Substitutions in an antibody against glycine cleavage system H protein

The target is the lipoyl-binding domain of glycine cleavage system H protein from Leptospira borgpetersenii serovar Hardjo-bovis.

Target sequence: TALIGISDFAQSALGDIVFVDLPKSGKTVKQFETFGTIESVKAAEDLYAPVGGEVIESNSALSKNPGDVNSKPFDSWMIKVK

Starting antibody Fv, numbered sequentially along each chain: VH: QVQLVQSGAEVKKPGSSVKVSCKSSGGTYQLFVLSWVRQAPGQGLDWMGGIMSMPGKTAYAQKFQGRVTISADIFSNTAYMELNSLTSEDTAVYFCARNDVFVIGNDDLVWGQGTTVTVSS VL: QSALTQPPAVSGTPGQRVTISCSGSDSNIGRNGVNWYQQFPGTAPKLLIYSNNKRPSVVPDRFSGSKSGTSASLAISGLQSEDEAEYYCAAIVSLFSLGVFGGGTQLTVL

This is the structural model for those sequences.
Amino acid sequence: TALIGISDFAQSALGDIVFVDLPKSGKTVKQFETFGTIESVKAAEDLYAPVGGEVIESNSALSKNPGDVNSKPFDSWMIKVK
Amino acid sequence: QVQLVQSGAEVKKPGSSVKVSCKSSGGTYQLFVLSWVRQAPGQGLDWMGGIMSMPGKTAYAQKFQGRVTISADIFSNTAYMELNSLTSEDTAVYFCARNDVFVIGNDDLVWGQGTTVTVSS
Amino acid sequence: QSALTQPPAVSGTPGQRVTISCSGSDSNIGRNGVNWYQQFPGTAPKLLIYSNNKRPSVVPDRFSGSKSGTSASLAISGLQSEDEAEYYCAAIVSLFSLGVFGGGTQLTVL
């Protein structure tokens, strides 16, 4: 399995994260396909899958507390893919 | 560990174009942000533009808009910067720098070795 | 002329703590995170500080950054001869950018 999220460098460049939209468990994503979106006070960007597979879990805590991407970047995985 | 190797030094005449390559080796995924920065002799750093490898979205500094084209080929793991209509003011060392965006917590910004471009008649 | 103002030169002796200032405006430092880059002669810059005060894992903890209002500061404690380099601040305006750069500060270790 792989844990997918964004780099600390990228979250810092985006600024304060206000919204994260992630797929439901069970969705199959292809490599380089969008799997969700992320929005900061400065920009909105699509999230692209670095590997293909089935999404076995999305981190629902980020939908509730999107600022965790900024404050806990090493703990803020977005999806698990098998 | 990502490594970036840039193409060799170039000597160009005014009015011509130059295309500098930046080839990546290593890295976890082919999803990155890559920037081009130049430095004229004795001068500071000057951001030219950047590219997100997927979907190929680019941004350019206003100073270079219309003269610079940045591209990436994810299959060859190579990014390019092309600068047209060269003048002597374009004489500089050109650097690429990359961050792998989909590596959780990644704080690594990797730089190429630089490519010297000299514009003279 | 740079939108971010740095002193052109700073000096110190081994073991000292030195600071390098970076002054900007509401439109750059005031709204954006600040990065610091270190550059030795003849080499590429390297990222020293990002997001005002974060260090990449490879950077020693004697380097620290701070931001207040429209100004930022890089501090180097326990100054070493190997710290002699050019230092640039930058305000990070987008995901694509390595920053709106300051003019650079030459640090000399006496």
């Amino acid at each position: 399995t792989a844990l997918i999220g964004i780099s600390d460098f990228a979250q810092s460049a985006l600024g304060d994260i206000v919204f994260v939209d992630l797929p439901k468990s069970g969705k199959t994503v292809k490599q380089f396909e969008t799997f969700g979106t992320i929005e900061s006070v400065k920009a909105a960007e699509d999230l692209y899958a670095p590997v293909g597979g089935e999404v076995i879990e999305s981190n629902s805590a980020l939908s509730k507390n999107p600022g965790d991407v900024n404050s806990k970047p090493f703990d803020s995985w977005m999806i698990k893919v098998k | 560990q990502v490594q970036l190797v840039q193409s060799g030094a170039e000597v160009k005449k005014p009015g011509s174009s130059v295309k500098v390559s930046c080839k990546s080796s290593g890295g976890t995924y082919q999803l990155f942000v890559l920037s081009w920065v130049r430095q004229a002799p004795g001068q500071g750093l000057d951001w030219m533009g950047g590219i997100m490898s997927m979907p190929g979205k680019t941004a350019y500094a206003q100073k270079f808009q219309g003269r610079v084209t940045i591209s990436a080929d994810i299959f060859s793991n190579t990014a390019y910067m092309e600068l047209n209509s060269l003048t002597s003011e374009d004489t500089a060392v050109y650097f690429c720098a990359r961050n792998d965006v989909f590596v959780i917590g990644n704080d690594d910004l990797v730089w190429g070795q630089g490519t010297t471009v000299t514009v003279s008649s | 002329q740079s939108a971010l103002t740095q002193p052109p030169a700073v000096s110190g002796t081994p073991g000292q703590r030195v600071t390098i200032s970076c002054s900007g405006s509401d439109s750059n430092i005031g709204r954006n995170g600040v990065n610091w880059y270190q550059q030795f002669p003849g080499t590429a810059p390297k990222l020293l500080i990002y997001s005002n005060n974060k260090r990449p894992s490879v950077v020693p903890d004697r380097f620290s950054g701070s931001k207040s209002g429209t100004s930022a500061s890089l501090a180097i404690s326990g100054l070493q001869s190997e710290d002699e380099a050019e230092y640039y601040c930058a305000a990070i305006v987008s995901l694509f950018s390595l920053g709106v750069f300051g003019g650079g500060t030459q640090l000399t270790v006496l």

All structures and effects described here come from computer predictions of the interface, not from measurement.

The first mutant changes heavy-chain Val103 to Trp and heavy-chain Asn106 to His, and the modelled interface deteriorates sharply. Both positions lie in CDR-H3. Val103 only grazes target Gly5, Ile6 and Ser7, while Asn106 rests against target Ser7 and makes main-chain hydrogen bonds with target Asp8 and Phe9. The mutant cannot be placed reliably on the target. Larger aromatic side chains may crowd a loop that runs so close to the target backbone, although either substitution could be responsible.

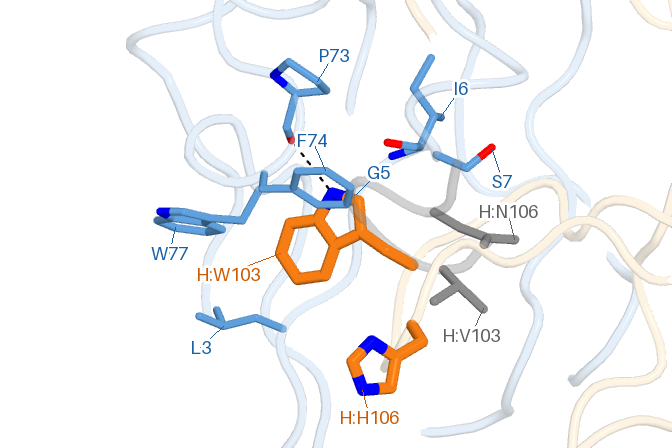
Heavy-chain Val103 to Trp and Asn106 to His near target Gly5, Ile6 and Ser7, with old side chains in gray, new ones in orange and target residues in blue. Here and below, any dashes link polar atoms that lie close in one sampled model; some don't hold up in repeat predictions, and the text doesn't count them.

Changing heavy-chain Val101 to Ser together with light-chain Ser94 to Val is expected to reduce affinity greatly. In CDR-H3, Ser101 keeps the main-chain hydrogen bond that valine makes with target Ser7. In CDR-L3, position 94 gives up a faint contact with target Ala13, and neighboring light-chain Leu95 no longer packs against target Ala10. A branched valine may shift this loop, or position 101 may need a nonpolar side chain. The starting design is retained.

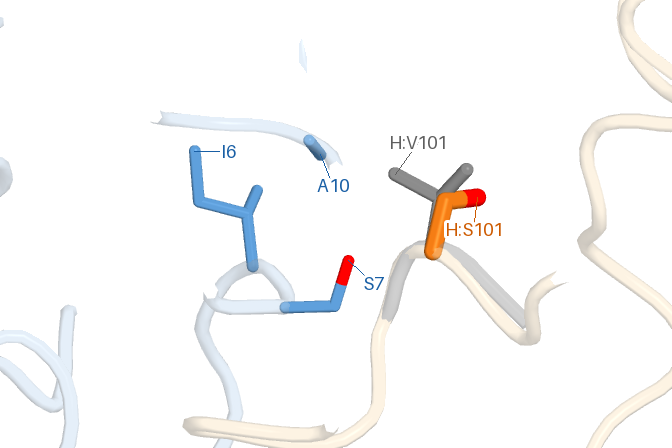
Heavy-chain Val101 to Ser beside target Ile6, Ser7 and Ala10.

Heavy-chain Gly105 to Asp, in CDR-H3, leaves the prediction essentially unchanged. The glycine lies just within reach of target Ile6, Ser7, Asp8, Pro73 and Phe74, and the aspartate settles against Phe74. Heavy-chain Ile104 gains a main-chain hydrogen bond with target Asp8, and light-chain Tyr50 meets target Phe9. The cost of putting a charge beside an aromatic ring may offset these gains. The position evidently can hold a short side chain, but glycine stays.

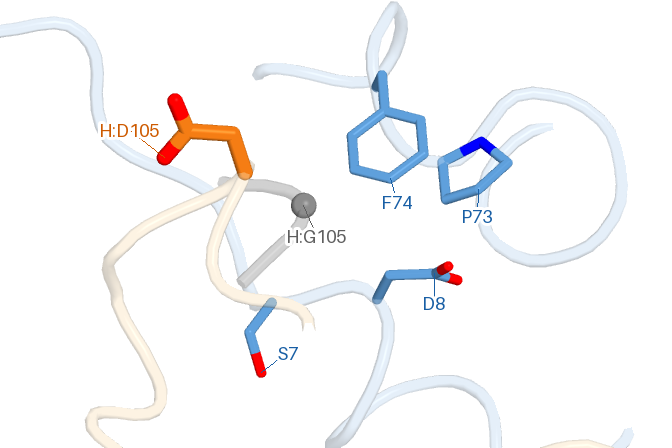
Heavy-chain Gly105 to Asp among target Ser7, Asp8, Pro73 and Phe74.

With heavy-chain Met54 changed to Phe, the mutant scores level with the best design so far. This CDR-H2 position packs against target Phe32 and Tyr48 with either side chain, so the aromatic patch appears to accept a rigid ring as readily as a flexible chain. Elsewhere, heavy-chain Leu109 parts from target Phe9, and light-chain Ile92 loses its backbone hydrogen bond to target Lys42. The substitution is not kept.

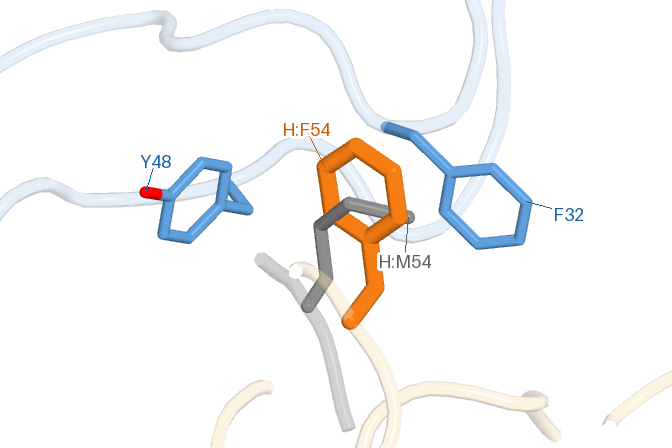
Heavy-chain Met54 to Phe against target Phe32 and Tyr48.

The next mutant combines heavy-chain Lys57 to His with heavy-chain Gly105 to Leu and comes out far behind in the prediction. Lys57, in CDR-H2, forms a salt bridge with target Glu45, which a shorter and mostly uncharged histidine would struggle to maintain. Leucine at 105 brings bulk to a spot close to the target surface. No dependable binding arrangement emerges, so both explanations remain conjectures.

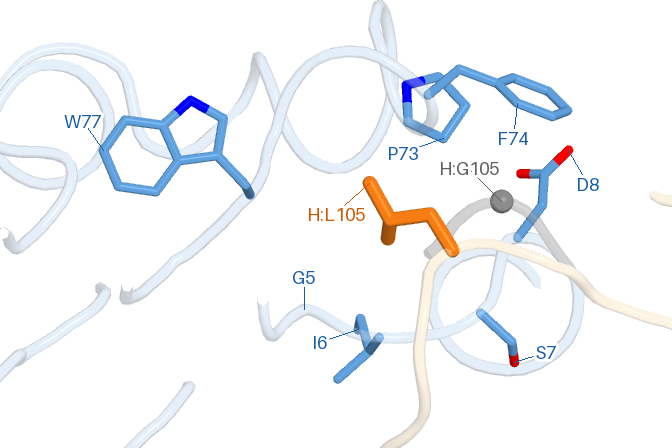
Heavy-chain Gly105 to Leu, laid onto the earlier design's pose, near target Ile6, Ser7, Asp8, Pro73 and Phe74.

Heavy-chain Val101 to Ile is expected neither to help nor to hurt. The main-chain hydrogen bond with target Ser7 persists, and the extra carbon reaches target Ala10. Isoleucine preserves the branched, nonpolar character of valine, which probably explains why it is tolerated, but the added contact brings no advantage. Valine is retained.

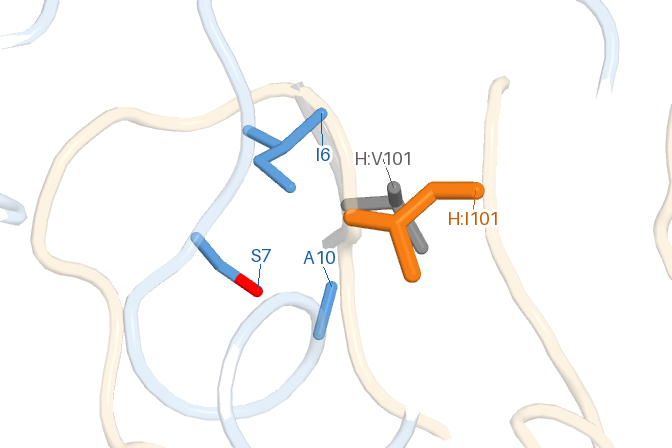
Heavy-chain Val101 to Ile beside target Ile6, Ser7 and Ala10.

When heavy-chain Gly105 goes to Ala and light-chain Leu95 to Thr, the modelled interface deteriorates markedly. Ala105 rests on target Phe74, and Thr95 contacts target Leu14 in place of the Ala10 that leucine covers. Heavy-chain Val103 gains a main-chain hydrogen bond with target Gly5, and light-chain Tyr50 and Ser97 meet target Phe9, but heavy-chain Asn106 loses its main-chain bond with target Asp8. Since position 105 tolerates the larger aspartate, suspicion falls on the smaller, more polar residue at 95, though it is not tested alone.

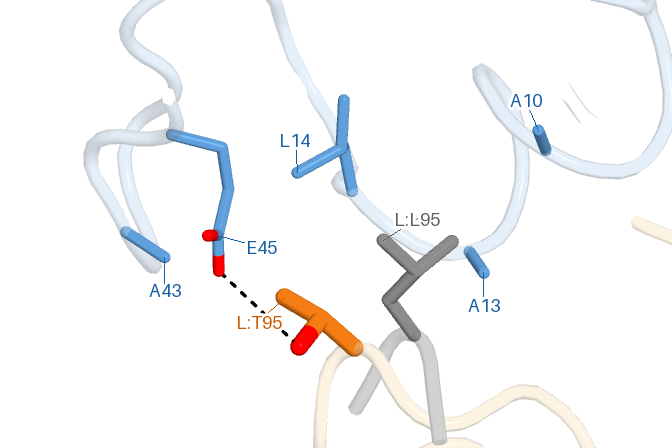
Light-chain Leu95 to Thr near target Ala10, Ala13 and Leu14.

A mutant carrying heavy-chain Val101 to Glu and heavy-chain Leu109 to Thr scores below the best design so far. Glu101 still makes the main-chain hydrogen bond with target Ser7, but its charge finds no partner. At 109, also in CDR-H3, leucine packs against target Phe9, whereas threonine hardly reaches the ring. Both substitutions replace hydrocarbon with polar groups near nonpolar target residues, a plausible reason for the setback. The starting design still stands.

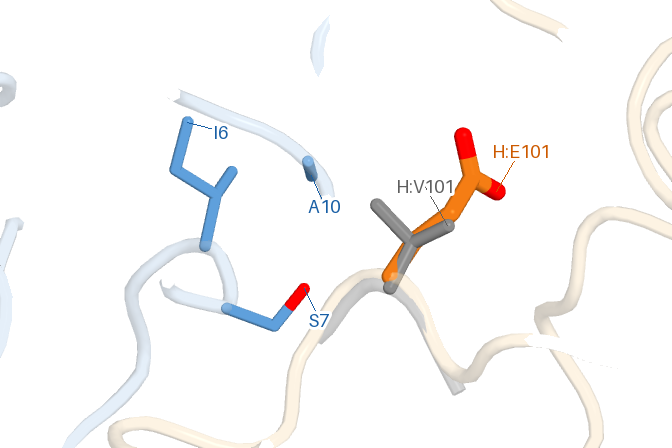
Heavy-chain Val101 to Glu beside target Ile6, Ser7 and Ala10.

Heavy-chain Asn106 to Ser is expected to enhance affinity. Serine gives up the packing of asparagine against target Ser7 but preserves the main-chain hydrogen bonds with target Asp8 and Phe9. Nearby, heavy-chain Gly105 now bonds to the backbone of target Ile6, and heavy-chain Phe102 reaches target Ile4. The smaller side chain seems to let CDR-H3 lie closer to the target, a reading that also fits the poor result of the mutant containing histidine here. This mutant becomes the best design so far.

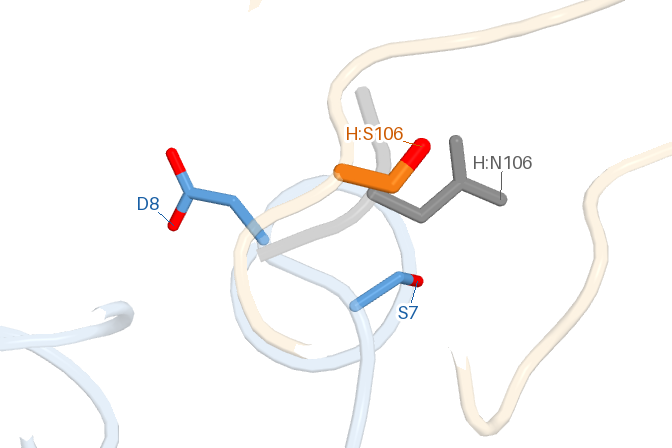
Heavy-chain Asn106 to Ser next to target Ser7 and Asp8.

On that background, heavy-chain Met54 is changed to Val and light-chain Gly33 to Asn, and the modelled interface improves. Val54 packs against target Phe32 and Tyr48, as methionine does. Gly33, in CDR-L1, has no lasting contact with the target, but the amide of Asn33 hydrogen bonds to both the backbone and the side chain of target Ser12. Light-chain Ser51, in CDR-L2, also gains a hydrogen bond to Ser12. These polar contacts are the likelier source of the gain, although a contribution from valine cannot be excluded. Both substitutions are carried forward with Ser106.

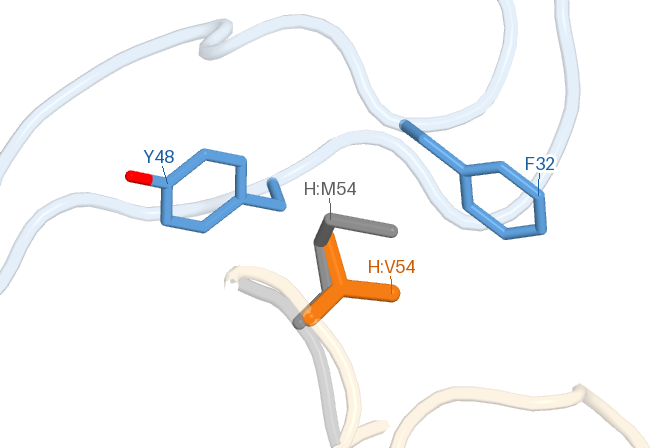
Heavy-chain Met54 to Val against target Phe32 and Tyr48.

Heavy-chain Gly105 to Leu, paired with light-chain Leu95 to Gly, is expected to hurt badly. In the best design so far, Gly105 bonds to the backbone of target Ile6, and Leu95 covers target Ala10 and Leu14. The mutant yields no trustworthy placement, as with the earlier one containing Leu105, which suggests that leucine is too bulky there. Glycine at 95 also removes a hydrophobic side chain and may loosen CDR-L3, so the two effects cannot be separated.

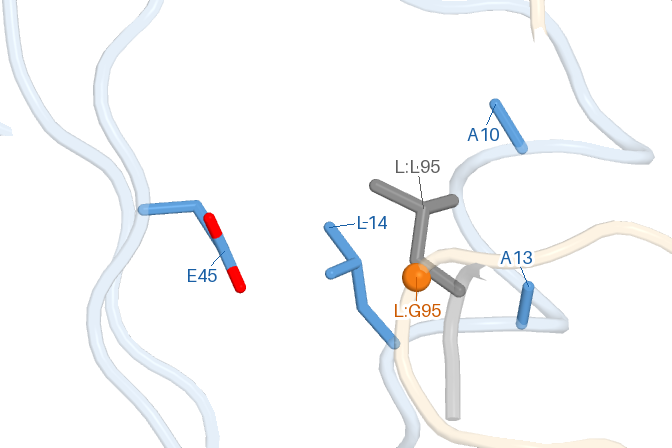
Light-chain Leu95 to Gly near target Ala10, Ala13 and Leu14.

Changing heavy-chain Phe102 to Tyr makes no appreciable difference to the prediction. This CDR-H3 ring sits among target Ile4, Ile6, Phe35, Leu47, Tyr48 and Pro50. Tyrosine keeps that packing except at Ile4, and its hydroxyl bonds to the backbone of Tyr48. A polar group entering a hydrophobic site must shed its water, and the new bond may only repay that cost. Phenylalanine stays.

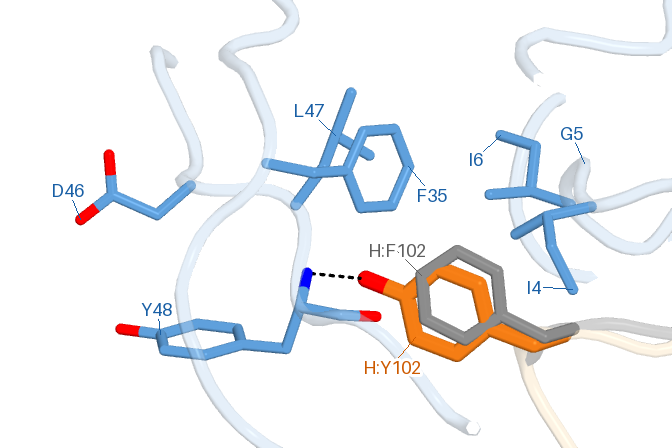
Heavy-chain Phe102 to Tyr among target Ile4, Ile6, Phe35, Leu47 and Tyr48.

The mutant with light-chain Ser94 to Tyr and light-chain Phe96 to Tyr scores far below the best design so far. Ser94 brushes target Ala13 and Lys42, and Tyr94 only Ala13, while position 96 loses a marginal contact with target Glu45. In CDR-H3, heavy-chain Asp100 gains a backbone hydrogen bond to target Ser7, but heavy-chain Asn99 loses its bond to that residue and heavy-chain Val101 leaves target Ile6. These modest shifts do not readily explain so large a drop. Both mutants that enlarge Ser94 fare poorly, perhaps because CDR-L3 changes shape, but each carries another substitution.

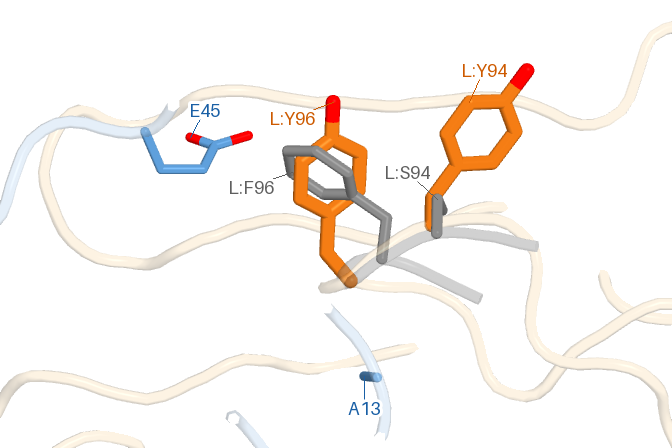
Light-chain Ser94 to Tyr and Phe96 to Tyr near target Ala13 and Glu45.

For heavy-chain Asp107 to Asn, the predicted affinity holds steady. The aspartate, in CDR-H3, makes no consistent contact with the target, and asparagine merely skims target Phe9. The charge therefore seems unimportant here. Heavy-chain Asn99 again loses its hydrogen bond to target Ser7, so that loss alone is unlikely to explain the preceding result. Aspartate is retained.

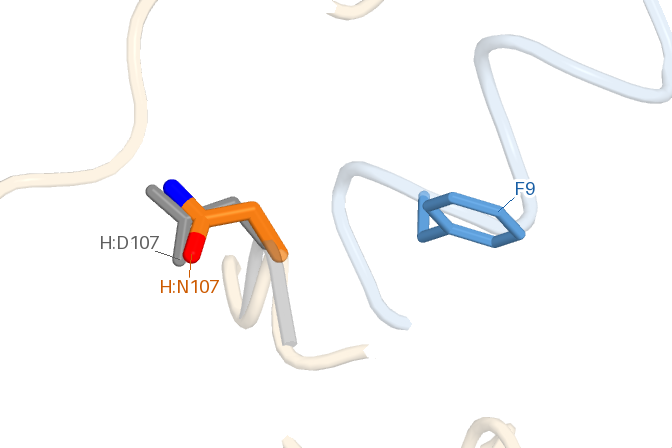
Heavy-chain Asp107 to Asn near target Phe9.

Combining heavy-chain Phe102 to Tyr with light-chain Phe96 to Leu gives a mutant that comes out about even in the prediction. Tyr102 again bonds to the backbone of target Tyr48, this time losing contact with target Ile4 and Leu47. Leu96 lacks the slight contact of phenylalanine with target Glu45, which light-chain Leu95 now meets, and light-chain Asn33 loses its bond to the side chain of target Ser12. Since Tyr102 is neutral alone, position 96 appears not to need an aromatic ring. Neither substitution is adopted.

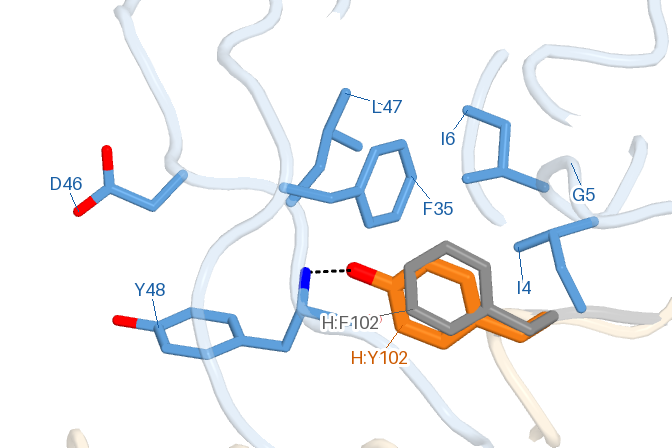
Heavy-chain Phe102 to Tyr among target Ile6, Phe35, Leu47 and Tyr48.

Heavy-chain Leu31 to Ile leaves the modelled interface about as good as before. Both isomers pack from CDR-H1 against target Phe32, Tyr48 and Pro50. This patch seems to need a nonpolar partner without distinguishing where the side chain branches, and leucine remains.

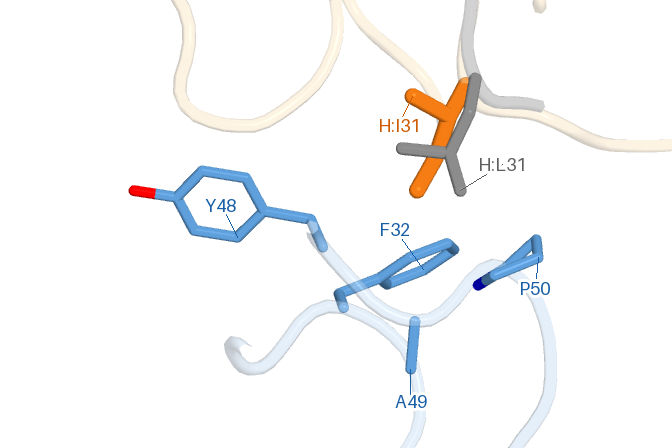
Heavy-chain Leu31 to Ile against target Phe32, Tyr48 and Pro50.

The best design overall carries heavy-chain Met54 to Val, heavy-chain Asn106 to Ser and light-chain Gly33 to Asn. It comes out far ahead of the starting design in the prediction, and its interface is modelled with confidence.

Final sequence: VH: QVQLVQSGAEVKKPGSSVKVSCKSSGGTYQLFVLSWVRQAPGQGLDWMGGIMSVPGKTAYAQKFQGRVTISADIFSNTAYMELNSLTSEDTAVYFCARNDVFVIGSDDLVWGQGTTVTVSS VL: QSALTQPPAVSGTPGQRVTISCSGSDSNIGRNNVNWYQQFPGTAPKLLIYSNNKRPSVVPDRFSGSKSGTSASLAISGLQSEDEAEYYCAAIVSLFSLGVFGGGTQLTVL

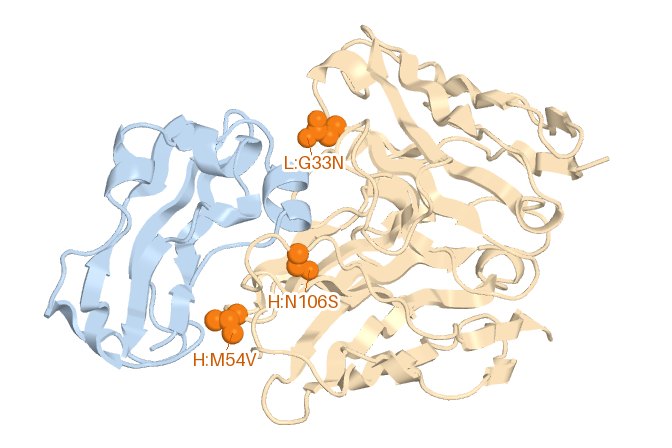
The whole final complex, with the target in pale blue, the antibody in pale orange and the side chains that differ from the start as orange spheres.

Against this target, the predictions favor a CDR-H3 that lies close along target Ile6 to Phe9, held by main-chain hydrogen bonds from heavy-chain positions 101, 105 and 106. Small residues suit 105 and 106, and valine or isoleucine suits 101. Hydrophobic packing surrounds these bonds. Heavy-chain 102 places phenylalanine or tyrosine among target Ile6, Phe35 and Tyr48, while heavy-chain Ile104, never varied, lies against target Phe74 and Trp77. Heavy-chain 31 and 54 accept different nonpolar side chains against target Phe32 and Tyr48. Leucines at heavy-chain 109 and light-chain 95 cover target Phe9, Ala10 and Leu14.

Among polar contacts, the preferred design has light-chain Asn33 and Ser51 bonding to target Ser12, and it preserves the salt bridges from heavy-chain Lys57 to target Glu45 and from light-chain Lys54 to target Asp8. The predictions argue against bulky residues at heavy-chain 103, 105 and 106, polar ones at heavy-chain 101 and 109, enlarging light-chain Ser94, and shrinking light-chain Leu95 or replacing heavy-chain Lys57. Each of these cautions rests on paired substitutions, so it is less certain than a conclusion drawn from a single change.